# A helical minibinder for Target of RNAIII-activating protein

We start with a 65-residue minibinder whose two helices lie against Target of RNAIII-activating protein, from Bacillales. Every structure and binding outcome here is a computed prediction, untested by experiment.

Our target: MNFYVTSGTPDYMENLIAKNPQHPLILLHGNGNSVVLHETENKSIFAVPRKFEIIAQDGQFTQKGYYTFFNMPIMSDERPVFEKKALDVIPALNSNDAVIAYRLLRPIKAETYLFIIQWGGPASYEVWKGSNEYKTSFAPIFEGTTQVLQSMFNSSSYITTYSAASKE

Our starting binder: NLSRYSRAELIAMFERARRIYQSMVREFEEEAAANGGQPPLPAQEERAKRTLAQIEALLRELRAQ

Predicted starting complex, target first:
């Protein structure tokens, strides 16, 4: 199963959705940009997709709610340690009633992992993000860098958030 | 505090950071090119470029010693 992501202006992405009704696409709107998700066994339909392998998952993404993307650049020699730690922690979300679905995505010919979580709404995300579980179990994996680099530079990891488009 | 690390350790740490930020910048630039030259995440891209420049300056100073 492959996972593809493309982004662009809201109008361009809405047009992409309209031209491809036969594909199970999810349209997300952020601040001034939009993102389209495509999970498929087949090749991407996007001109220039970000390409991923799914390495952890629960549920199925639907065209509703609030989406949070954890963007985590990981060099290839650190991938085994990162993936083991992430796979030990992520299944705790399977019992979180506020989480609709998630995907942990390994990049292909790139370095930035994506962890995408679908929530019912932004309040559910904020409650989880402020929880002790997040701070002790998730933050060290998804926001962590070496201690020295964190004191000198902003983290290389970053979070982007989106609302699912409500049009039908 | 950097005084706890040798010059060689600092160079290795900053070279690793440089590779991460170089990769991020490349990926942002590829995404902008796919979007007609318009970066989808301009603030994140600018921050990554600024951080990369800072790392490169620090490496130049360390290697000049």
């Amino acid at each position: 199963m492959n996972f593809y992501v493309t982004s662009g202006t809201p109008d361009y992405m809405e047009n992409l959705i309209a031209k491809n009704p036969q594909h199970p696409l999810i349209l997300l709107h952020g601040n001034g940009n939009s993102v389209v998700l495509h999970e498929t066994e087949n090749k991407s339909i996007f001109a220039v997709p970000r390409k991923f392998e799914i390495i952890a998952q629960d549920g199925q993404f639907t065209q509703k709610g609030y989406y949070t993307f954890f963007n985590m650049p990981i060099m290839s020699d650190e991938r085994p340690v990162f993936e083991k730690k992430a796979l030990d922690v992520i299944p705790a979300l399977n019992s979180n009633d506020a989480v609709i679905a998630y995907r942990l995505l390994r990049p292909i010919k790139a370095e930035t992992y994506l962890f995408i979580i679908q929530w019912g709404g932004p309040a559910s995300y904020e409650v989880w993000k402020g929880s002790n579980e997040y701070k002790t179990s998730f933050a060290p994996i998804f926001e962590g860098t070496t201690q020295v680099l964190q004191s000198m530079f902003n983290s290389s990891s970053y979070i982007t958030t989106y609302s699912a488009a409500s049009k039908e | 505090n950097l005084s706890r690390y040798s010059r060689a350790e600092l160079i290795a740490m900053f070279e690793r950071a440089r590779r991460i930020y170089q990769s991020m910048v490349r990926e942002f630039e590829e995404e902008a090119a796919a979007n007609g030259g318009q970066p989808p995440l301009p603030a994140q891209e600018e921050r990554a470029k600024r951080t990369l420049a800072q790392i490169e300056a620090l490496l130049r100073e360390l290697r000049a010693q």

Helix 1 supplies most of the interface, running from the target's helical Val148 and Met152, past Met75 and Pro73, to Tyr158 on a strand. The connecting loop meets target Ser7 and Thr160, and helix 2 returns over target Phe153. Each trial modifies the best design so far, which we call the baseline.

## Trial 1: R16H and M24L

The R16H, M24L variant is likely to bind far less avidly than the baseline. In helix 1, Arg16 originally forms salt bridges with target Asp77 and Glu78, while Met24 rests against target Pro73, Ser156 and Tyr158. The variant cannot be placed reliably, so we cannot say which contacts suffer. We keep the starting design.

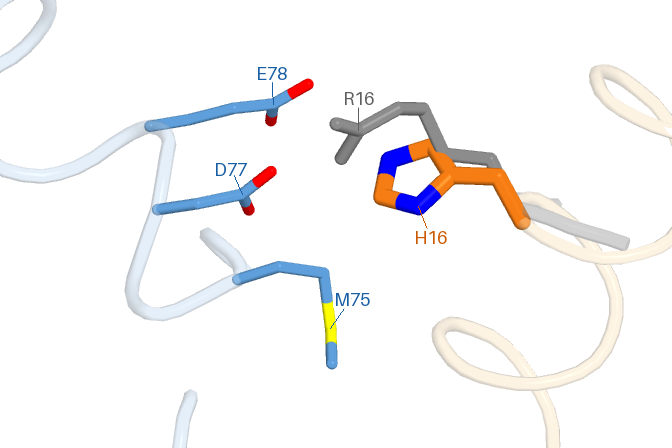
R16H overlaid on the earlier pose, with the old side chain gray, the new one orange, and target Met75, Asp77 and Glu78 blue. Throughout, dashed lines are the polar contacts of just the one model drawn; only those that persist from model to model count as bonds in the text.

## Trial 2: Q38S and L41Y

With Q38S and L41Y in the connecting loop, predicted affinity falls. Binder position 38 only grazes target Thr9 either way. Tyr41 keeps leucine's contact with target Thr160 and adds a hydrogen bond to Tyr162. Other contacts appear too, but the loop loses its packing against target Ser7 and Gly8, which may outweigh them. Neither substitution stays.

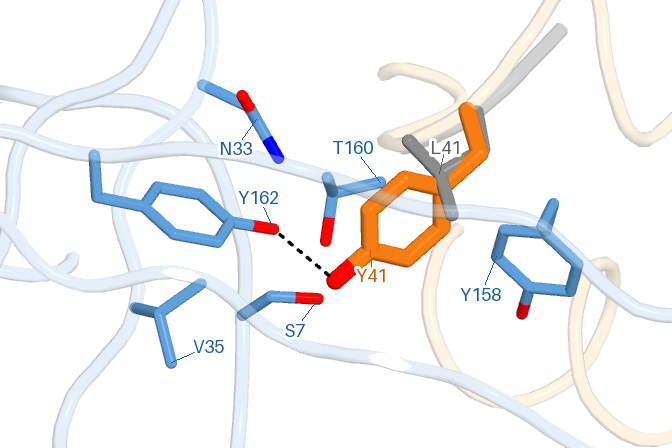
L41Y with target Ser7, Tyr158, Thr160 and Tyr162.

## Trial 3: R47E

With R47E, affinity will probably increase, according to the prediction. Arg47, in helix 2, hardly reaches target Asn154, whereas glutamate hydrogen-bonds to it. A carboxylate is a good partner for an amide, which plausibly explains the gain. Elsewhere, binder Glu31 meets target Arg50, and binder Asn35 bonds to the backbone of target Thr9. This becomes our baseline.

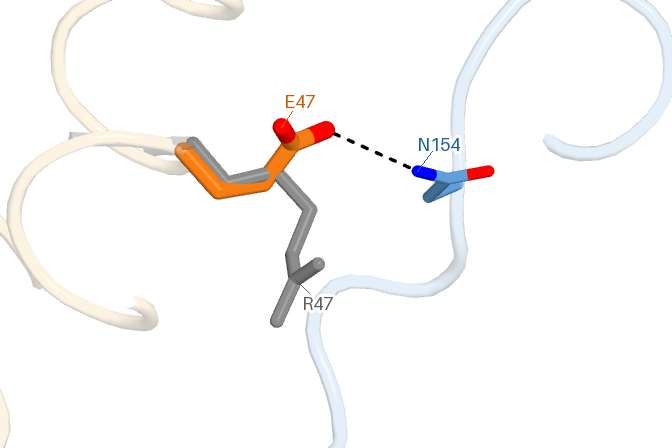
R47E beside target Asn154.

## Trial 4: S23H and E27I

The binder is altered by S23H and E27I, and its predicted grip loosens greatly. In helix 1, Ser23 touches target Glu111, while Glu27 lies against target Ala110 and hydrogen-bonds to Thr112 and the backbone there and at Glu111. Isoleucine's side chain cannot make those bonds, a possible cause, though no dependable pose emerges. We discard both.

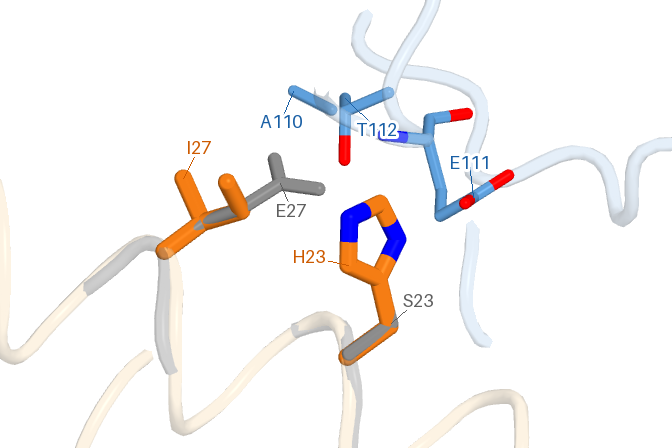
E27I and S23H overlaid on the earlier pose, with target Ala110, Glu111 and Thr112.

## Trial 5: I55R

For I55R, the model reports severely impaired binding. Ile55, in helix 2, sits against target Phe153. The variant has no trustworthy placement, but we can infer that a long, charged side chain suits this oily patch poorly. Isoleucine stays.

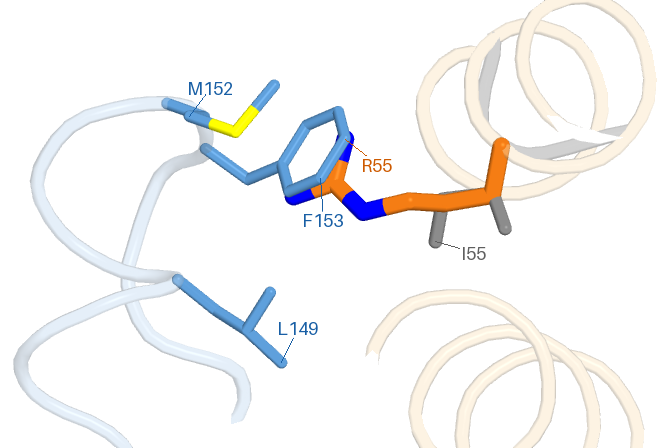
I55R overlaid on the earlier pose, near target Leu149, Met152 and Phe153.

## Trial 6: L2Y

The L2Y variant is expected to bind less avidly than the baseline. Leu2, in the binder's opening loop, touches target Met152, and tyrosine reaches Val148 as well. The local contacts do not explain the decline, although distant binder Asn35 loses its bond to target Thr9. We retain leucine.

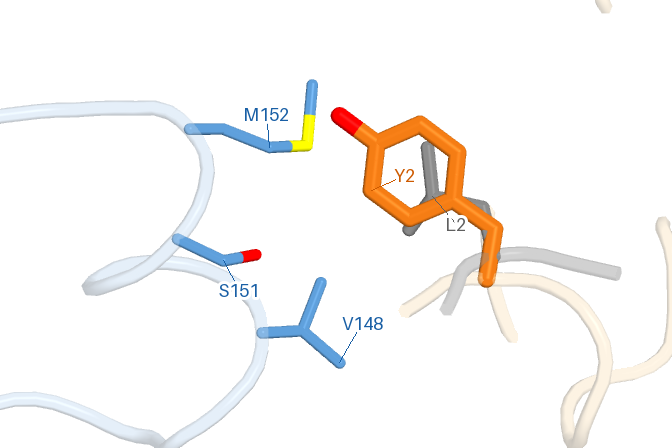
L2Y beside target Val148, Ser151 and Met152.

## Trial 7: A34L

For A34L, computed affinity drops below the baseline. At the end of helix 1, either side chain touches target Val48. Binder Ser23 gains a hydrogen bond to target Glu111, but binder Glu27 comes close to that like charge, and binder Arg16, Glu31 and Pro40 lose packing. Perhaps the extra bulk shifts the helix. Alanine stays.

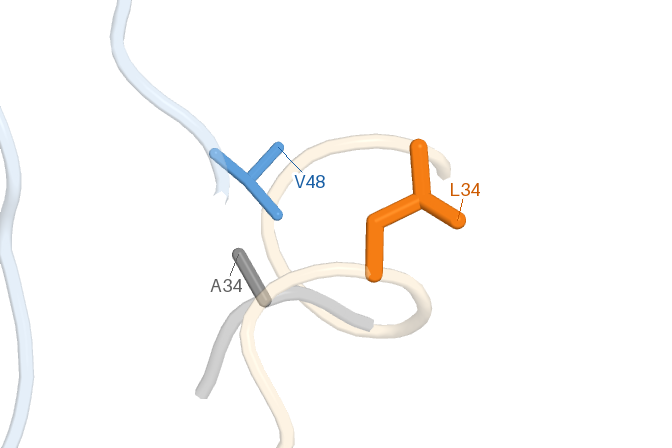
A34L next to target Val48.

## Trial 8: P40V and T51N

Given P40V and T51N, affinity is predicted to increase. In the connecting loop, Val40 keeps proline's contact with target Ser7 and adds Asn33. In helix 2, Asn51 meets target Phe153 as threonine does. The branched valine may fit this surface better, but we cannot separate the two effects. Both join R47E in the baseline.

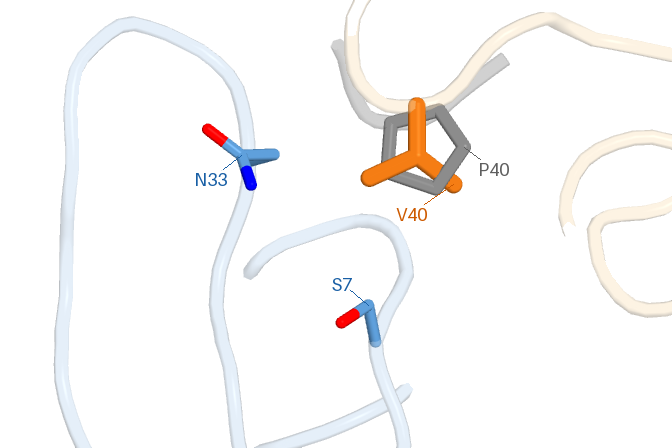
P40V with target Ser7 and Asn33.

## Trial 9: N35D

We alter the binder by N35D, and its modelled grip loosens. In the baseline's connecting loop, Asn35 now only brushes target Ser7, Gly8 and Thr9. Aspartate settles against target Gly8 and Tyr12 and hydrogen-bonds to Thr9, yet binder Phe14 loses target Phe153. That loss, or the cost of partly burying a charge, may dominate. The baseline stands.

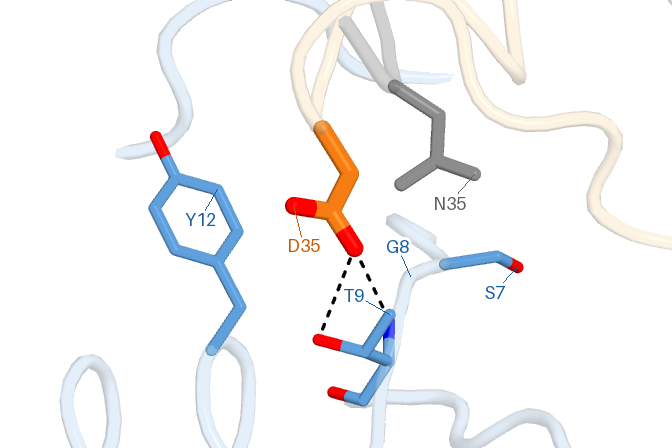
N35D among target Ser7, Gly8, Thr9 and Tyr12.

## Trial 10: F14Y and R19V

The prediction for F14Y with R19V, both in helix 1, is much weaker binding. Phe14 nestles among target Leu149, Met152 and Phe153, while Tyr14 retains only Met152. Val19 touches target Met75 as arginine does. A hydroxyl may be unwelcome in the hydrophobic cluster, though losing arginine could also matter. We keep neither.

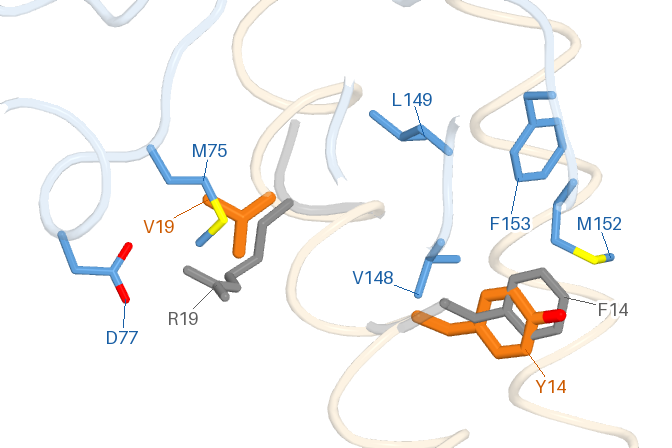
F14Y and R19V with target Met75, Leu149, Met152 and Phe153.

## Trial 11: R16H and Y21R

The R16H, Y21R variant is predicted to bind more avidly than the baseline. In helix 1, His16 gives up arginine's salt bridges, but hydrogen-bonds to target Glu78 and lies against both it and Met75. Arg21 preserves tyrosine's bond to the backbone of target Asn154 and its contact with Ser156. Neither earns sole credit, and both enter the baseline. Since histidine is acceptable here, suspicion for trial 1 shifts toward M24L.

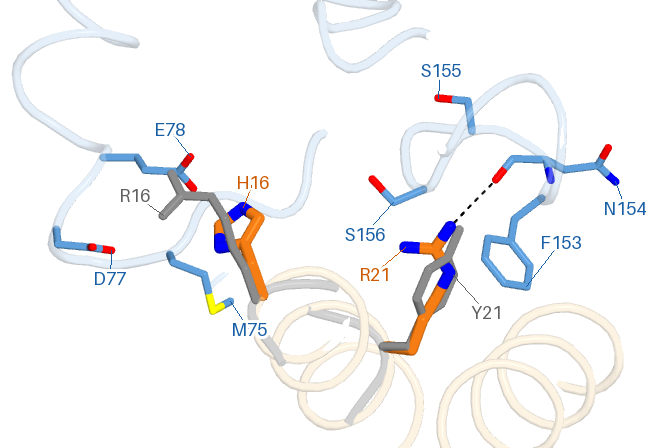
Y21R and R16H with target Met75, Glu78, Asn154 and Ser156.

## Trial 12: M24L and Q44P

With M24L and Q44P, predicted affinity falls steeply. Binder Leu24 keeps target Pro73 and Ser156 but loses Tyr158. Pro44 still touches that tyrosine, as glutamine does, although proline may strain helix 2. Both variants containing M24L fare badly, suggesting that methionine's flexible reach matters, but neither isolates it. The baseline holds.

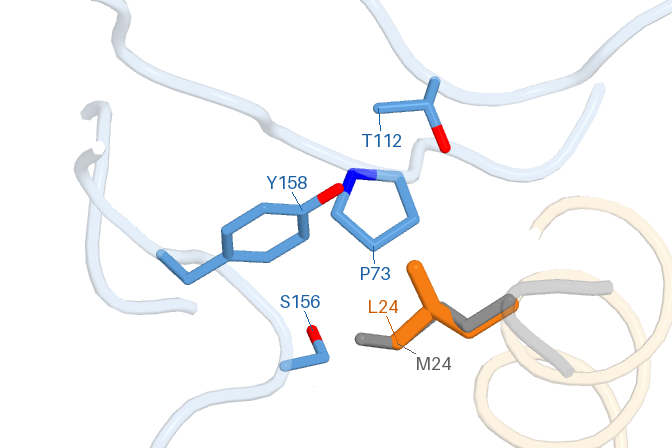
M24L among target Pro73, Thr112, Ser156 and Tyr158.

## Trial 13: L2M and M13I

After L2M and M13I, affinity is expected to stay about the same. Binder Leu2 by now touches target Val148 and Met152, and methionine keeps only the latter. In helix 1, Ile13 trades target Val148 for Leu149, while binder Asn51 slips off target Phe153. These exchanges among oily residues seem tolerated, but we do not carry them forward.

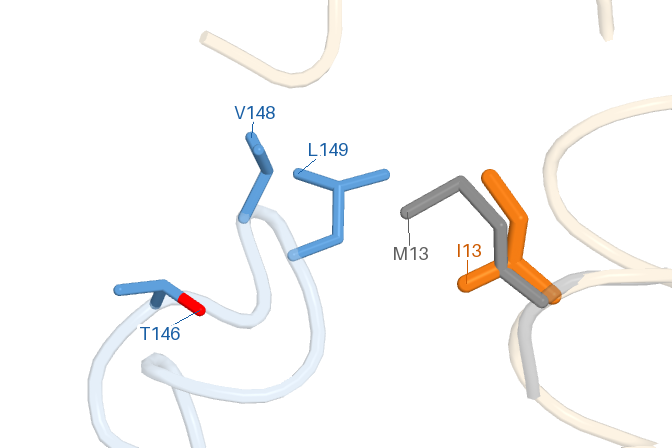
M13I near target Thr146, Val148 and Leu149.

## Trial 14: R19Y and I20Y

The binder takes on R19Y and I20Y, and its computed grip weakens sharply. In helix 1, Arg19 and Ile20 cover target Met75, with Ile20 also meeting target Pro73. The aromatic rings may be too bulky here, though without a reliable pose that remains a guess. We drop both.

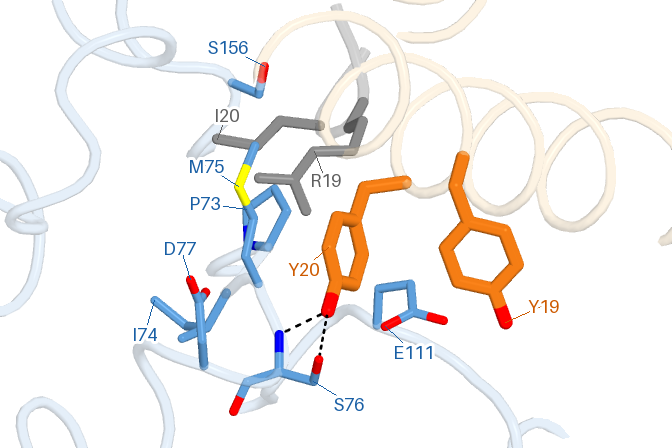
I20Y and R19Y with target Pro73, Ile74, Met75 and Asp77.

## Trial 15: L2V and L41F

For L2V with L41F, the model gives greatly impaired binding. In the binder's loops, the shorter Val2 loses target Val148 and scarcely reaches Met152, while Phe41 keeps leucine's contact with target Thr160. Lost hydrophobic coverage is plausible, but this is also the second declining variant with a ring at position 41. Both leucines stay.

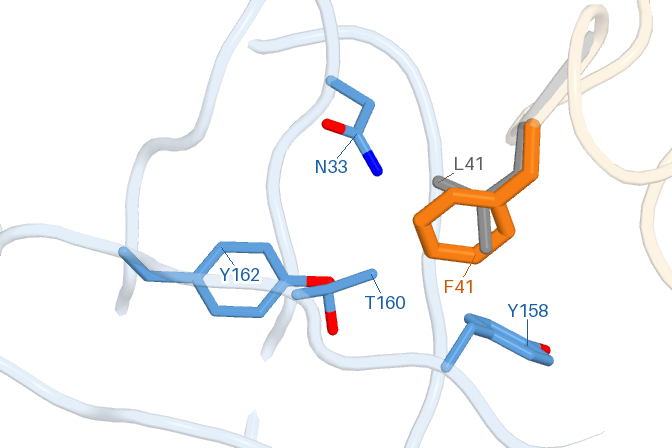
L41F with target Asn33, Tyr158, Thr160 and Tyr162.

## Trial 16: S23Y and L58W

The S23Y, L58W variant is predicted to bind far less avidly than the baseline. Ser23 in helix 1 touches target Glu111, and Leu58 in helix 2 now just skims target Met152 and Phe153. Either larger ring could crowd the interface, but no convincing placement is available to tell us. We adopt neither.

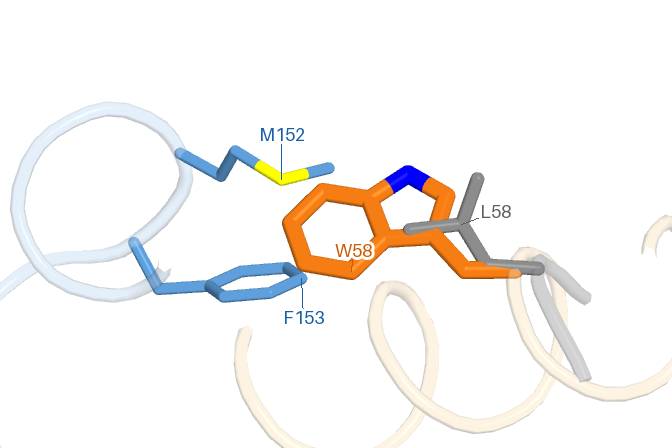
L58W overlaid on the earlier pose, beside target Met152 and Phe153.

## The design with R16H, Y21R, P40V, R47E and T51N

Our best design comes from trial 11, and it is predicted to bind far better than the start, with a confidently modelled interface.

Its sequence: NLSRYSRAELIAMFEHARRIRQSMVREFEEEAAANGGQPVLPAQEEEAKRNLAQIEALLRELRAQ

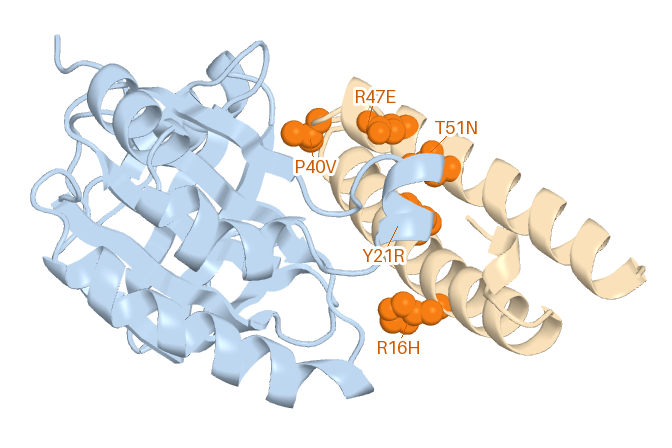
The whole final complex, with the target pale blue, the binder pale orange, and side chains that differ from the start as orange spheres.

So what does this target want? The predictions favor hydrophobic side chains over its Val148, Leu149, Met152 and Phe153, supplied by binder Leu2, Met13, Phe14 and Ile55. In the middle, they favor keeping binder Ile20 and the flexible Met24 across target Pro73, Met75 and Tyr158.

Around that core, they favor hydrogen-bonding partners: binder His16 for target Glu78, binder Glu27 for target Glu111 and Thr112, and binder Arg21 and Glu47 for target Asn154. Binder Val40 and Asn51 are favored as a pair, and only R47E shows its benefit in isolation.

The predictions argue against arginine at binder position 55, aspartate at 35, leucine at 34 and tyrosine at 2. Paired substitutions also caution against leucine at 24, isoleucine at 27, a hydroxyl at 14, proline in helix 2, and new rings at 19, 20, 23, 41 or 58. Overall, they favor adding a contact while the existing packing stays intact.